The target is a bacterial UBP-type domain-containing protein.

Target sequence: MSCEHENMIKITETTTHECETCVQQEDEWVHLRMCMTCGYVGCCDSSKNKHARKHYMRNDHPIIRSVESGEDWRYCYIDKEIL

Starting antibody Fv (numbered sequentially per chain; H: is heavy, L: is light, and target residues have no prefix): VH: EVQLVESGGGLVQPGGSLRLSCAASGFIFDIYRMNWVRQAPGKGLEWVGEIRLQSISYTTHYAESVKGRFTISRDDSKNSLYLQMNSLKTEDTAVYYCARGPLYLGPGGAGTNGLDPWGQGTTVTVSS VL: DIVMTQTPLSLSVTPGQPASISCKSSQSLVDDDGDTWLNWVLQKPGQSPQRLIYEVSNRASGVPDRFSGSGSGTDFTLKISRVEAEDVGVYYCMQTLELITFGQGTKLEIK

Modelled complex:
């Protein structure tokens, strides 16, 4: 599937293995997502804080990818689709 | 280096129109919200409006004082921001600045919070 | 709209003395992650505005450590520990939590 916003993909990899915002808040996450526009790593929608979604809402960066081991899928918040 | 350069200012009569441009360089333009801010002679800074990203259809927001008269647009292929000003009034006389909007990177993220950079400004004078 | 109110609106300081500027917002500038979207902008005479302090207390690149920001919620302060001639200009507080609004500005002069 494709998304009208794929031109927002600028960054494809990260070495970050934590939700930095959760660490600063002394809180927990379930899974991690990377913003494919700027590289921010935040926690998923199953997490208490949903930092990846908040990042999308604040910055208009709609495309994330999973950075969990063994996963390489991408997701568009606007079209609500796996890419 | 990161730069913003405004142009298109000038003298215009009340009721007239003018289009300002802002050329961006040194950063990835299409991932930032962009803003116009103005300053009337001897007065403080006044936010004019913002334009967001292509991903949300370039949504715009305006200060009440300019709604319905001013239109912000951008051309990401040219790294350019625009302000179309119609139905100009004498109180629109000001220096107009473009400024790059903030990014949310969470606590301890690299600081792009606030407006940075700002351009040098372009002067609009509305006078009969 | 979030209203930003600065005091004083004008400040005249002997070189080497401290200066303090207050900024109050009409509502909290703290987001749901605990980040506070209060910034300070400096406009030196004849120049365009420049970022001075972001997120309450973080100095922008090149800003001397004699500048410090503090505060929380709705009450914020910018301090200059030892004013120098190059510090003259107009200081604005600015919120970026909900759109953007500025305080009225505080003009700093050397006496």
């Amino acid at each position: 599937m494709s998304c009208e916003h794929e031109n927002m993909i600028k960054i494809t990899e990260t070495t970050t293995h934590e939700c930095e915002t959760c660490v600063q808040q002394e809180d927990e996450w379930v899974h991690l997502r990377m913003c494919m526009t700027c590289g921010y790593v935040g926690c998923c929608d199953s997490s208490k804080n949903k930092h990846a979604r908040k990042h999308y809402m604040r910055n208009d960066h709609p495309i994330i990818r999973s950075v969990e081991s063994g996963e390489d899928w991408r997701y568009c918040y606007i079209d609500k689709e796996i890419l | 280096e990161v730069q913003l350069v405004e142009s298109g200012g000038g003298l215009v009569q009340p009721g007239g129109s003018l289009r300002l441009s802002c050329a961006a360089s040194g950063f990835i333009f299409d991932i930032y919200r962009m803003n116009w801010v103005r300053q009337a002679p001897g007065k403080g800074l006044e936010w004019v409006g913002e334009i967001r990203l292509q991903s949300i259809s370039y949504t715009t927001h305006y200060a009440e004082s300019v709604k319905g008269r001013f239109t912000i647009s951008r051309d990401d292929s040219k790294n350019s921001l625009y302000l179309q000003m119609n139905s100009l009034k004498t109180e629109d006389t000001a220096v107009y600045y473009c400024a790059r909007g903030p990014l949310y990177l969470g606590p301890g993220g690299a600081g792009t919070n606030g407006l940075d950079p700002w351009g040098q400004g372009t002067t609009v004078t509305v006078s009969s | 709209d979030i209203v930003m109110t600065q005091t004083p609106l004008s400040l005249s300081v002997t070189p080497g003395q401290p200066a303090s500027i207050s900024c109050k917002s009409s509502q909290s500038l703290v987001d749901d992650d605990g980040d506070t979207w209060l910034n300070w902008v400096l406009q030196k005479p004849g120049q365009s505005p420049q970022r001075l302090i972001y997120e309450v207390s973080n100095r922008a690149s090149g800003v001397p450590d004699r500048f410090s920001g503090s505060g929380s919620g709705t009450d914020f302060t910018l301090k200059i520990s030892r004013v120098e001639a190059e510090d003259v200009g107009v200081y604005y507080c600015m919120q970026t939590l909900e759109l953007i609004t500025f305080g009225q500005g505080t003009k700093l002069e050397i006496k």

All structures and binding outcomes here are predictions, with no measurements behind them.

Q: H:Leu105 rests against Tyr40, while L:Ile100 has no stable target contact. Is binding impaired by changing H:leucine 105 to glycine and L:isoleucine 100 to proline?

A: Not at all; predicted binding is greatly enhanced, and this mutant becomes the working design. H:Gly105 only grazes Tyr40 and His55, L:Pro100 stays off the target, and H:Pro107 now meets Cys38. Glycine may let the loop settle better, though either edit could be responsible.

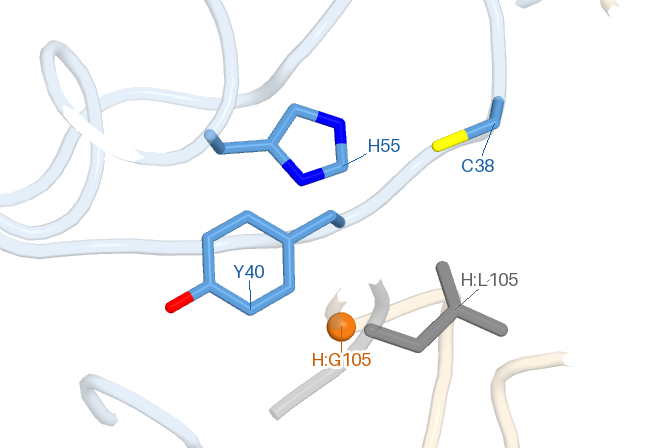
H:leucine 105 to glycine, with the old residue gray, the new one orange, and target Cys38, Tyr40 and His55 blue. The close-ups each come from a single predicted structure, whose polar contacts are dashed; only those that persist from model to model count as bonds in the text.

Q: H:Pro107 touches Cys38. L:Asp33 hydrogen-bonds to Gln25 and His51 and forms salt bridges with Lys54 and Arg58. What happens with H:proline 107 to tryptophan and L:aspartate 33 to methionine?

A: Predicted binding decreases, so neither edit stays. Tryptophan reaches Ile11, Cys38 and Gly39, but methionine only touches Lys54. The added packing may not repay the loss of polar bonds or proline's rigidity.

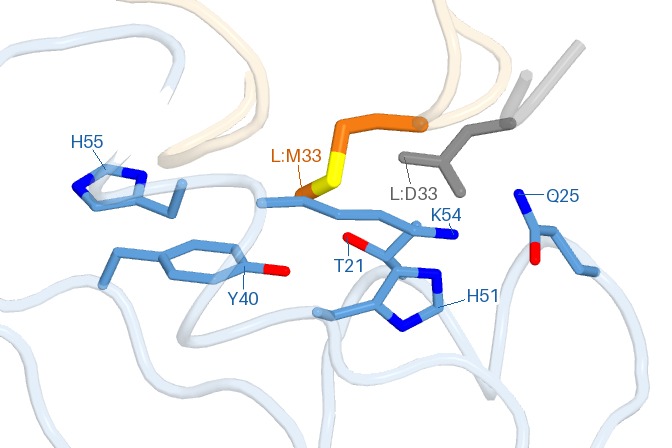
L:aspartate 33 to methionine near Gln25, His51 and Lys54, with the old binder overlaid on the new pose.

Q: H:Asp30 pairs with Lys10. H:Tyr104 lies against Arg58 and Asn59, its backbone hydrogen-bonding to His55 and Asn59. Stronger or weaker with H:aspartate 30 to tyrosine and H:tyrosine 104 to glutamine?

A: Far weaker in the prediction, and the mutant is dropped. No reliable pose emerges, so lost charge pairing and aromatic packing are only suspects.

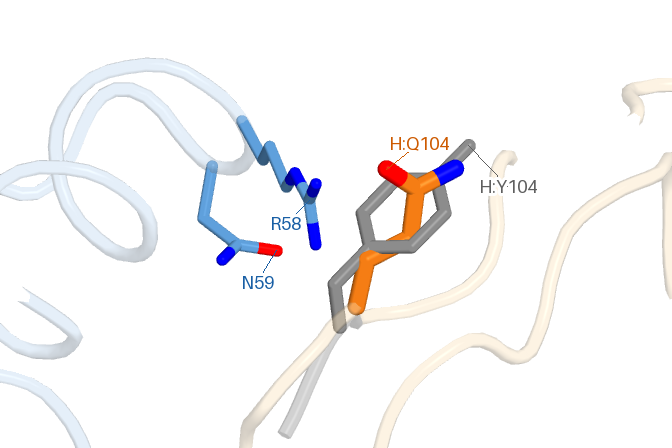
H:tyrosine 104 to glutamine beside Arg58 and Asn59.

Q: H:Arg33 bonds to Arg58's backbone and pairs with Asp60, while H:Pro107 touches Cys38. Do H:arginine 33 to lysine and H:proline 107 to alanine impair binding?

A: No, predicted binding is preserved, and the working design stands. Lysine keeps only the backbone bond, and alanine meets Gly39. H:Arg52 gains a salt bridge to Asp60, perhaps compensating.

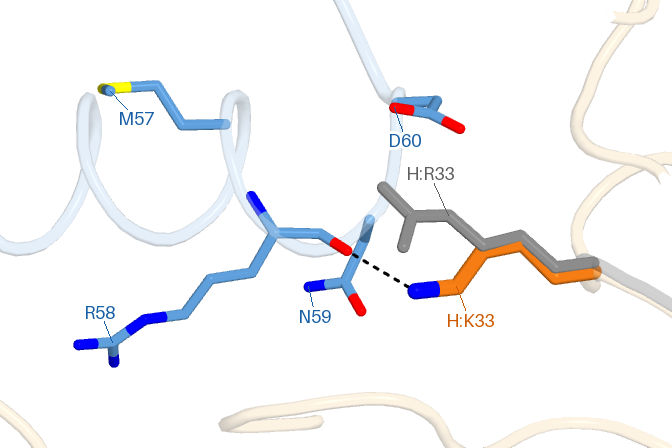
H:arginine 33 to lysine near Arg58 and Asp60.

Q: H:Gln54 hydrogen-bonds to Asn7, and L:Asp33 engages Gln25, His51, Lys54 and Arg58. What follows from H:glutamine 54 to threonine and L:aspartate 33 to threonine?

A: Computed binding stays about level, and neither edit is kept. H:Thr54 touches Met8 and L:Thr33 touches Lys54. The aspartate seems dispensable here, possibly because neighbouring aspartates also engage Arg58.

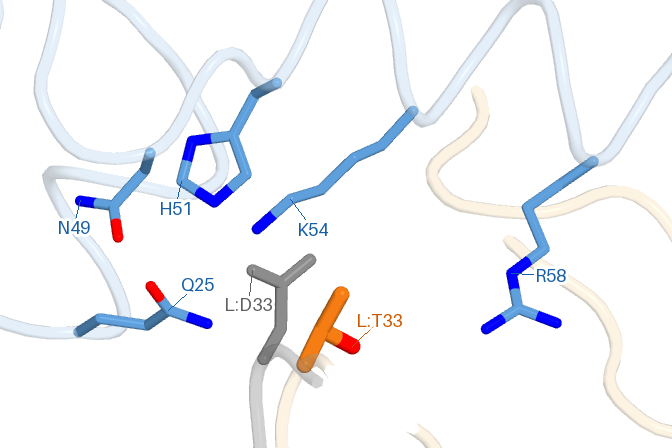
L:aspartate 33 to threonine among Gln25, His51, Lys54 and Arg58.

Q: H:Leu53 leans on Asp60, and H:Gly109's backbone bonds to Glu20. Stronger or weaker with H:leucine 53 to valine and H:glycine 109 to tyrosine?

A: Weaker, as modelled, so both are discarded. Valine touches Met8 and Asp60, but tyrosine finds no lasting contact, and H:Arg52 stops packing against Asp60. Either loss could contribute.

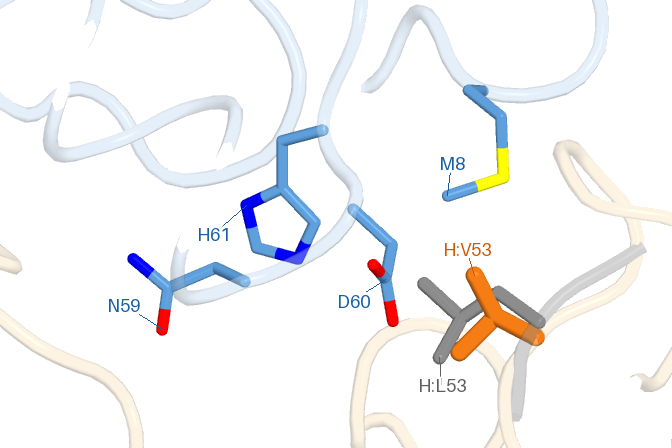
H:leucine 53 to valine near Met8 and Asp60.

Q: H:Leu53 contacts Asp60, and H:Tyr104 engages His55, Arg58 and Asn59. Is binding impaired by H:leucine 53 to lysine and H:tyrosine 104 to arginine?

A: Yes, predicted binding is severely impaired, and the working design is unchanged. There is no dependable pose to inspect, but arginine beside Arg58 could bring repulsion.

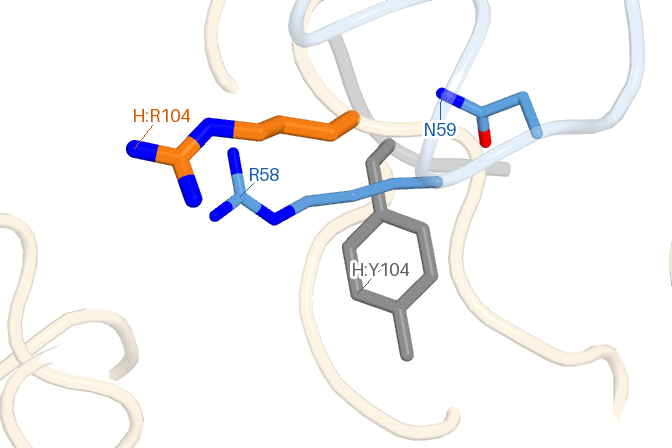
H:tyrosine 104 to arginine beside Arg58 and Asn59.

Q: H:Ile31 sits against Lys10 and Thr37, its backbone bonding to His61. L:Asp32 pairs with Arg58. What happens with H:isoleucine 31 to aspartate and L:aspartate 32 to tyrosine?

A: Predicted binding falls sharply, and the mutant is set aside. The antibody docks differently: H:Asp31 disengages, while L:Tyr32 meets Thr21, Tyr40, His55 and Asn59. Removing a hydrophobic contact and a salt bridge together probably undermines the earlier pose.

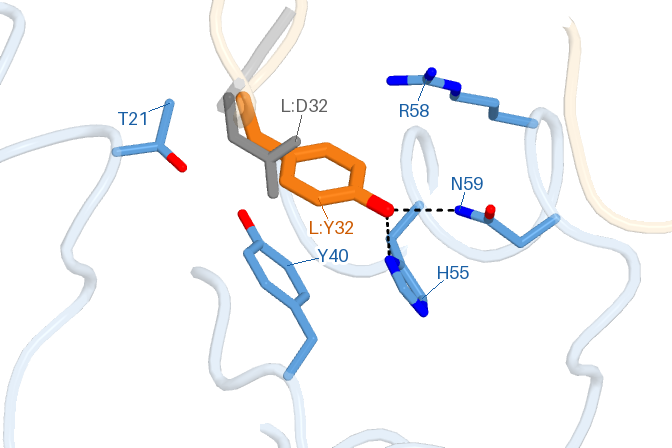
L:aspartate 32 to tyrosine near Tyr40, His55 and Arg58, with the old binder overlaid on the new pose.

Q: H:Ile56 touches Asp60, and H:Tyr104 covers Arg58 and Asn59. Stronger or weaker with H:isoleucine 56 to arginine and H:tyrosine 104 to threonine?

A: Weaker by prediction, so neither carries forward. Arginine bonds to Tyr56 and pairs with Asp60. Threonine retains the backbone bonds but loses tyrosine's packing, and H:Ser55 releases His5. These losses may outweigh the gains.

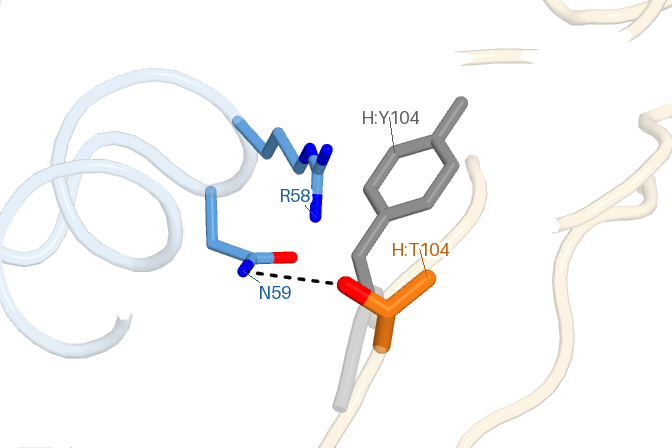
H:tyrosine 104 to threonine beside Arg58 and Asn59.

Q: H:Ile56 rests on Asp60, and H:Gly105 skims Tyr40 and His55. Do H:isoleucine 56 to asparagine and H:glycine 105 to glutamine impair binding?

A: Yes, modelled binding suffers greatly, and both are dropped. Asparagine still touches Asp60, glutamine makes only glancing contacts, and H:Pro107 moves from Cys38 back to Thr21, its starting partner. That suggests a side chain at H:105 displaces the loop.

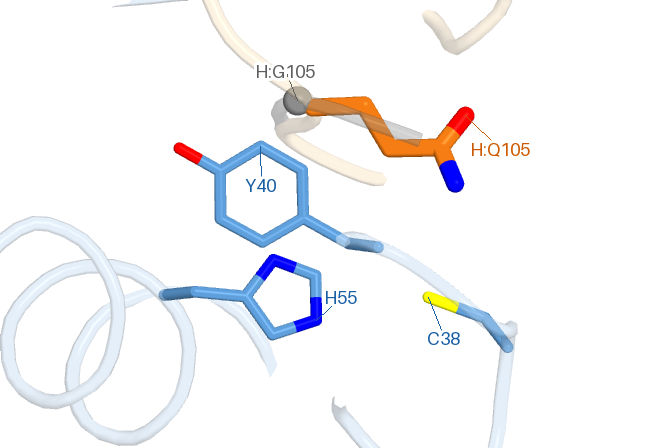
H:glycine 105 to glutamine near Cys38, Tyr40 and His55.

Q: H:Ile28 touches Lys10, and L:Asp31 pairs with Arg58. What do H:isoleucine 28 to valine and L:aspartate 31 to isoleucine do to binding?

A: Predicted binding drops steeply, with no trustworthy pose, so the working design stays. Losing the salt bridge seems likelier to matter than trimming isoleucine, but neither edit is tested alone.

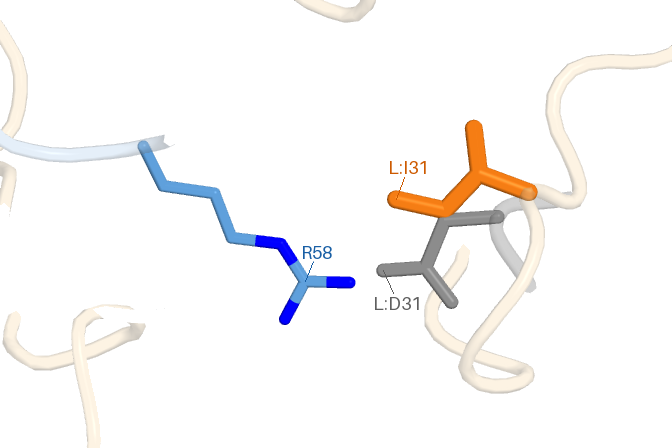
L:aspartate 31 to isoleucine beside Arg58, with the mutant overlaid on the earlier pose.

Q: H:Gly108's backbone bonds to Glu20, while H:Asn113 has no regular target partner. Stronger or weaker with H:glycine 108 to asparagine and H:asparagine 113 to leucine?

A: Stronger, as computed, making this the working design. H:Asn108 keeps the bond, H:Leu113 stays off the target, and H:Tyr104 gains a hydrogen bond to Arg58. The edited residues' contacts don't explain the gain; an altered loop shape might.

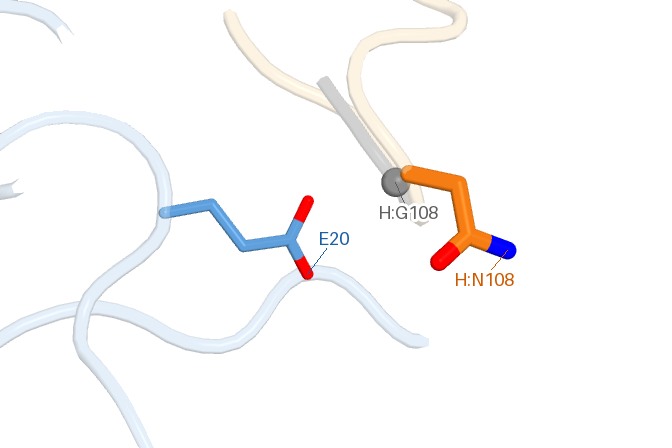
H:glycine 108 to asparagine beside Glu20.

Q: H:Asn108 and H:Gly109 both bond to Glu20 through their backbones. Is binding impaired by H:asparagine 108 to serine and H:glycine 109 to aspartate?

A: Yes, predicted binding is impaired, and the mutant is discarded. Both positions disengage, and H:Ser55 loses its bond to His5. Aspartate may repel Glu20 or, like tyrosine earlier, disturb a turn that suits glycine.

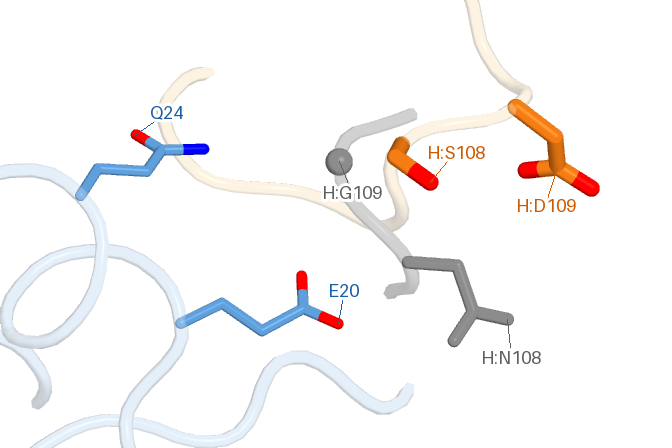
H:asparagine 108 to serine and H:glycine 109 to aspartate near Glu20 and Gln24.

Q: H:Ser55 bonds to His5 and Asp60's backbone and touches Pro62. L:Asp33 engages Gln25, His51, Lys54 and Arg58. What happens with H:serine 55 to aspartate and L:aspartate 33 to isoleucine?

A: Computed binding decreases greatly, so neither stays. In a shifted pose, H:Asp55 trades Asp60 for Met8 and Ile78, L:Ile33 merely rests against Lys54 and Arg58, and L:Asp32 loses its salt bridges. Since threonine is tolerated at L:33, repulsion between H:Asp55 and Asp60 is a plausible cause.

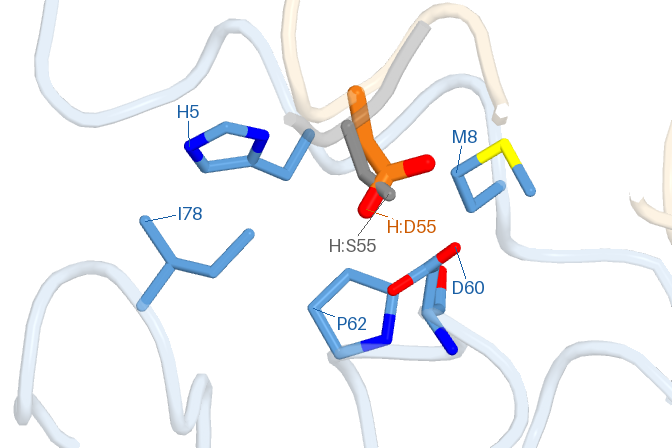
H:serine 55 to aspartate among His5, Met8, Asp60, Pro62 and Ile78.

Q: H:Arg33 holds Asp60 and Arg58's backbone, while H:Gly101 has no lasting target contact. Stronger or weaker with H:arginine 33 to lysine and H:glycine 101 to arginine?

A: Stronger in the prediction, and both edits are kept. Lysine retains both interactions and adds Asn59. H:Ile31 and H:Leu103 gain packing against His61, and H:Leu103 reaches Cys38, though some polar bonds go, including H:Asn108's to Glu20. H:Arg101 stays off the target but may help indirectly, since the earlier mutant with this lysine only breaks even.

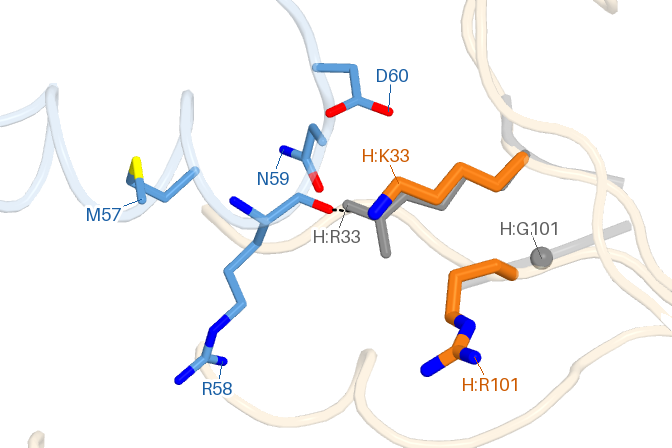
H:arginine 33 to lysine and H:glycine 101 to arginine, shown with Arg58, Asn59 and Asp60.

That mutant is the best overall, predicted to bind far better than the start: VH: EVQLVESGGGLVQPGGSLRLSCAASGFIFDIYKMNWVRQAPGKGLEWVGEIRLQSISYTTHYAESVKGRFTISRDDSKNSLYLQMNSLKTEDTAVYYCARRPLYGGPNGAGTLGLDPWGQGTTVTVSS VL: DIVMTQTPLSLSVTPGQPASISCKSSQSLVDDDGDTWLNWVLQKPGQSPQRLIYEVSNRASGVPDRFSGSGSGTDFTLKISRVEAEDVGVYYCMQTLELPTFGQGTKLEIK

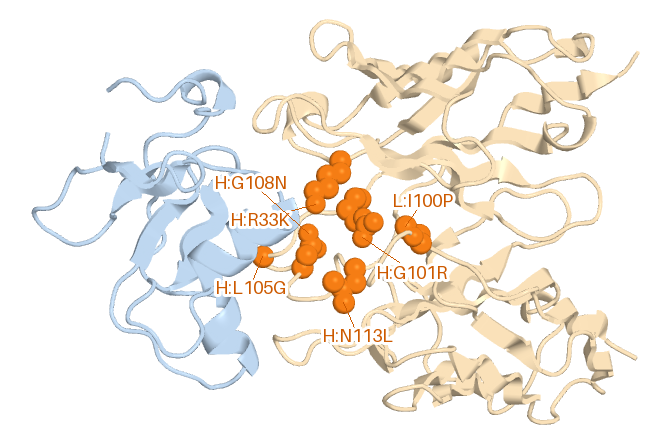
The final complex, with the target pale blue, the binder pale orange and changed side chains as orange spheres.

The predictions favor a binder that matches the charges around Arg58 and Asp60. Acidic L:Asp31, L:Asp33 and L:Asp35 face the Lys54 and Arg58 patch, while basic H:Lys33 and H:Arg52 pair with Asp60, flanked by hydrophobic H:Leu53 and H:Ile56 and small, neutral H:Ser55. Aromatic H:Tyr104 and L:Trp37 lie against Arg58. H:Asp30 pairs with Lys10, and nonpolar H:Ile28, H:Ile31 and H:Leu103 cover the surface around Lys10, Cys38 and His61.

Loop shape appears to matter too. The favored designs have glycine at H:105 and H:109, and each improvement includes an edit without direct target contact. The predictions argue against acids at H:31, H:55 or H:109, replacing H:Tyr104, and swapping the light-chain aspartates for hydrophobic residues, though each warning rests on paired edits.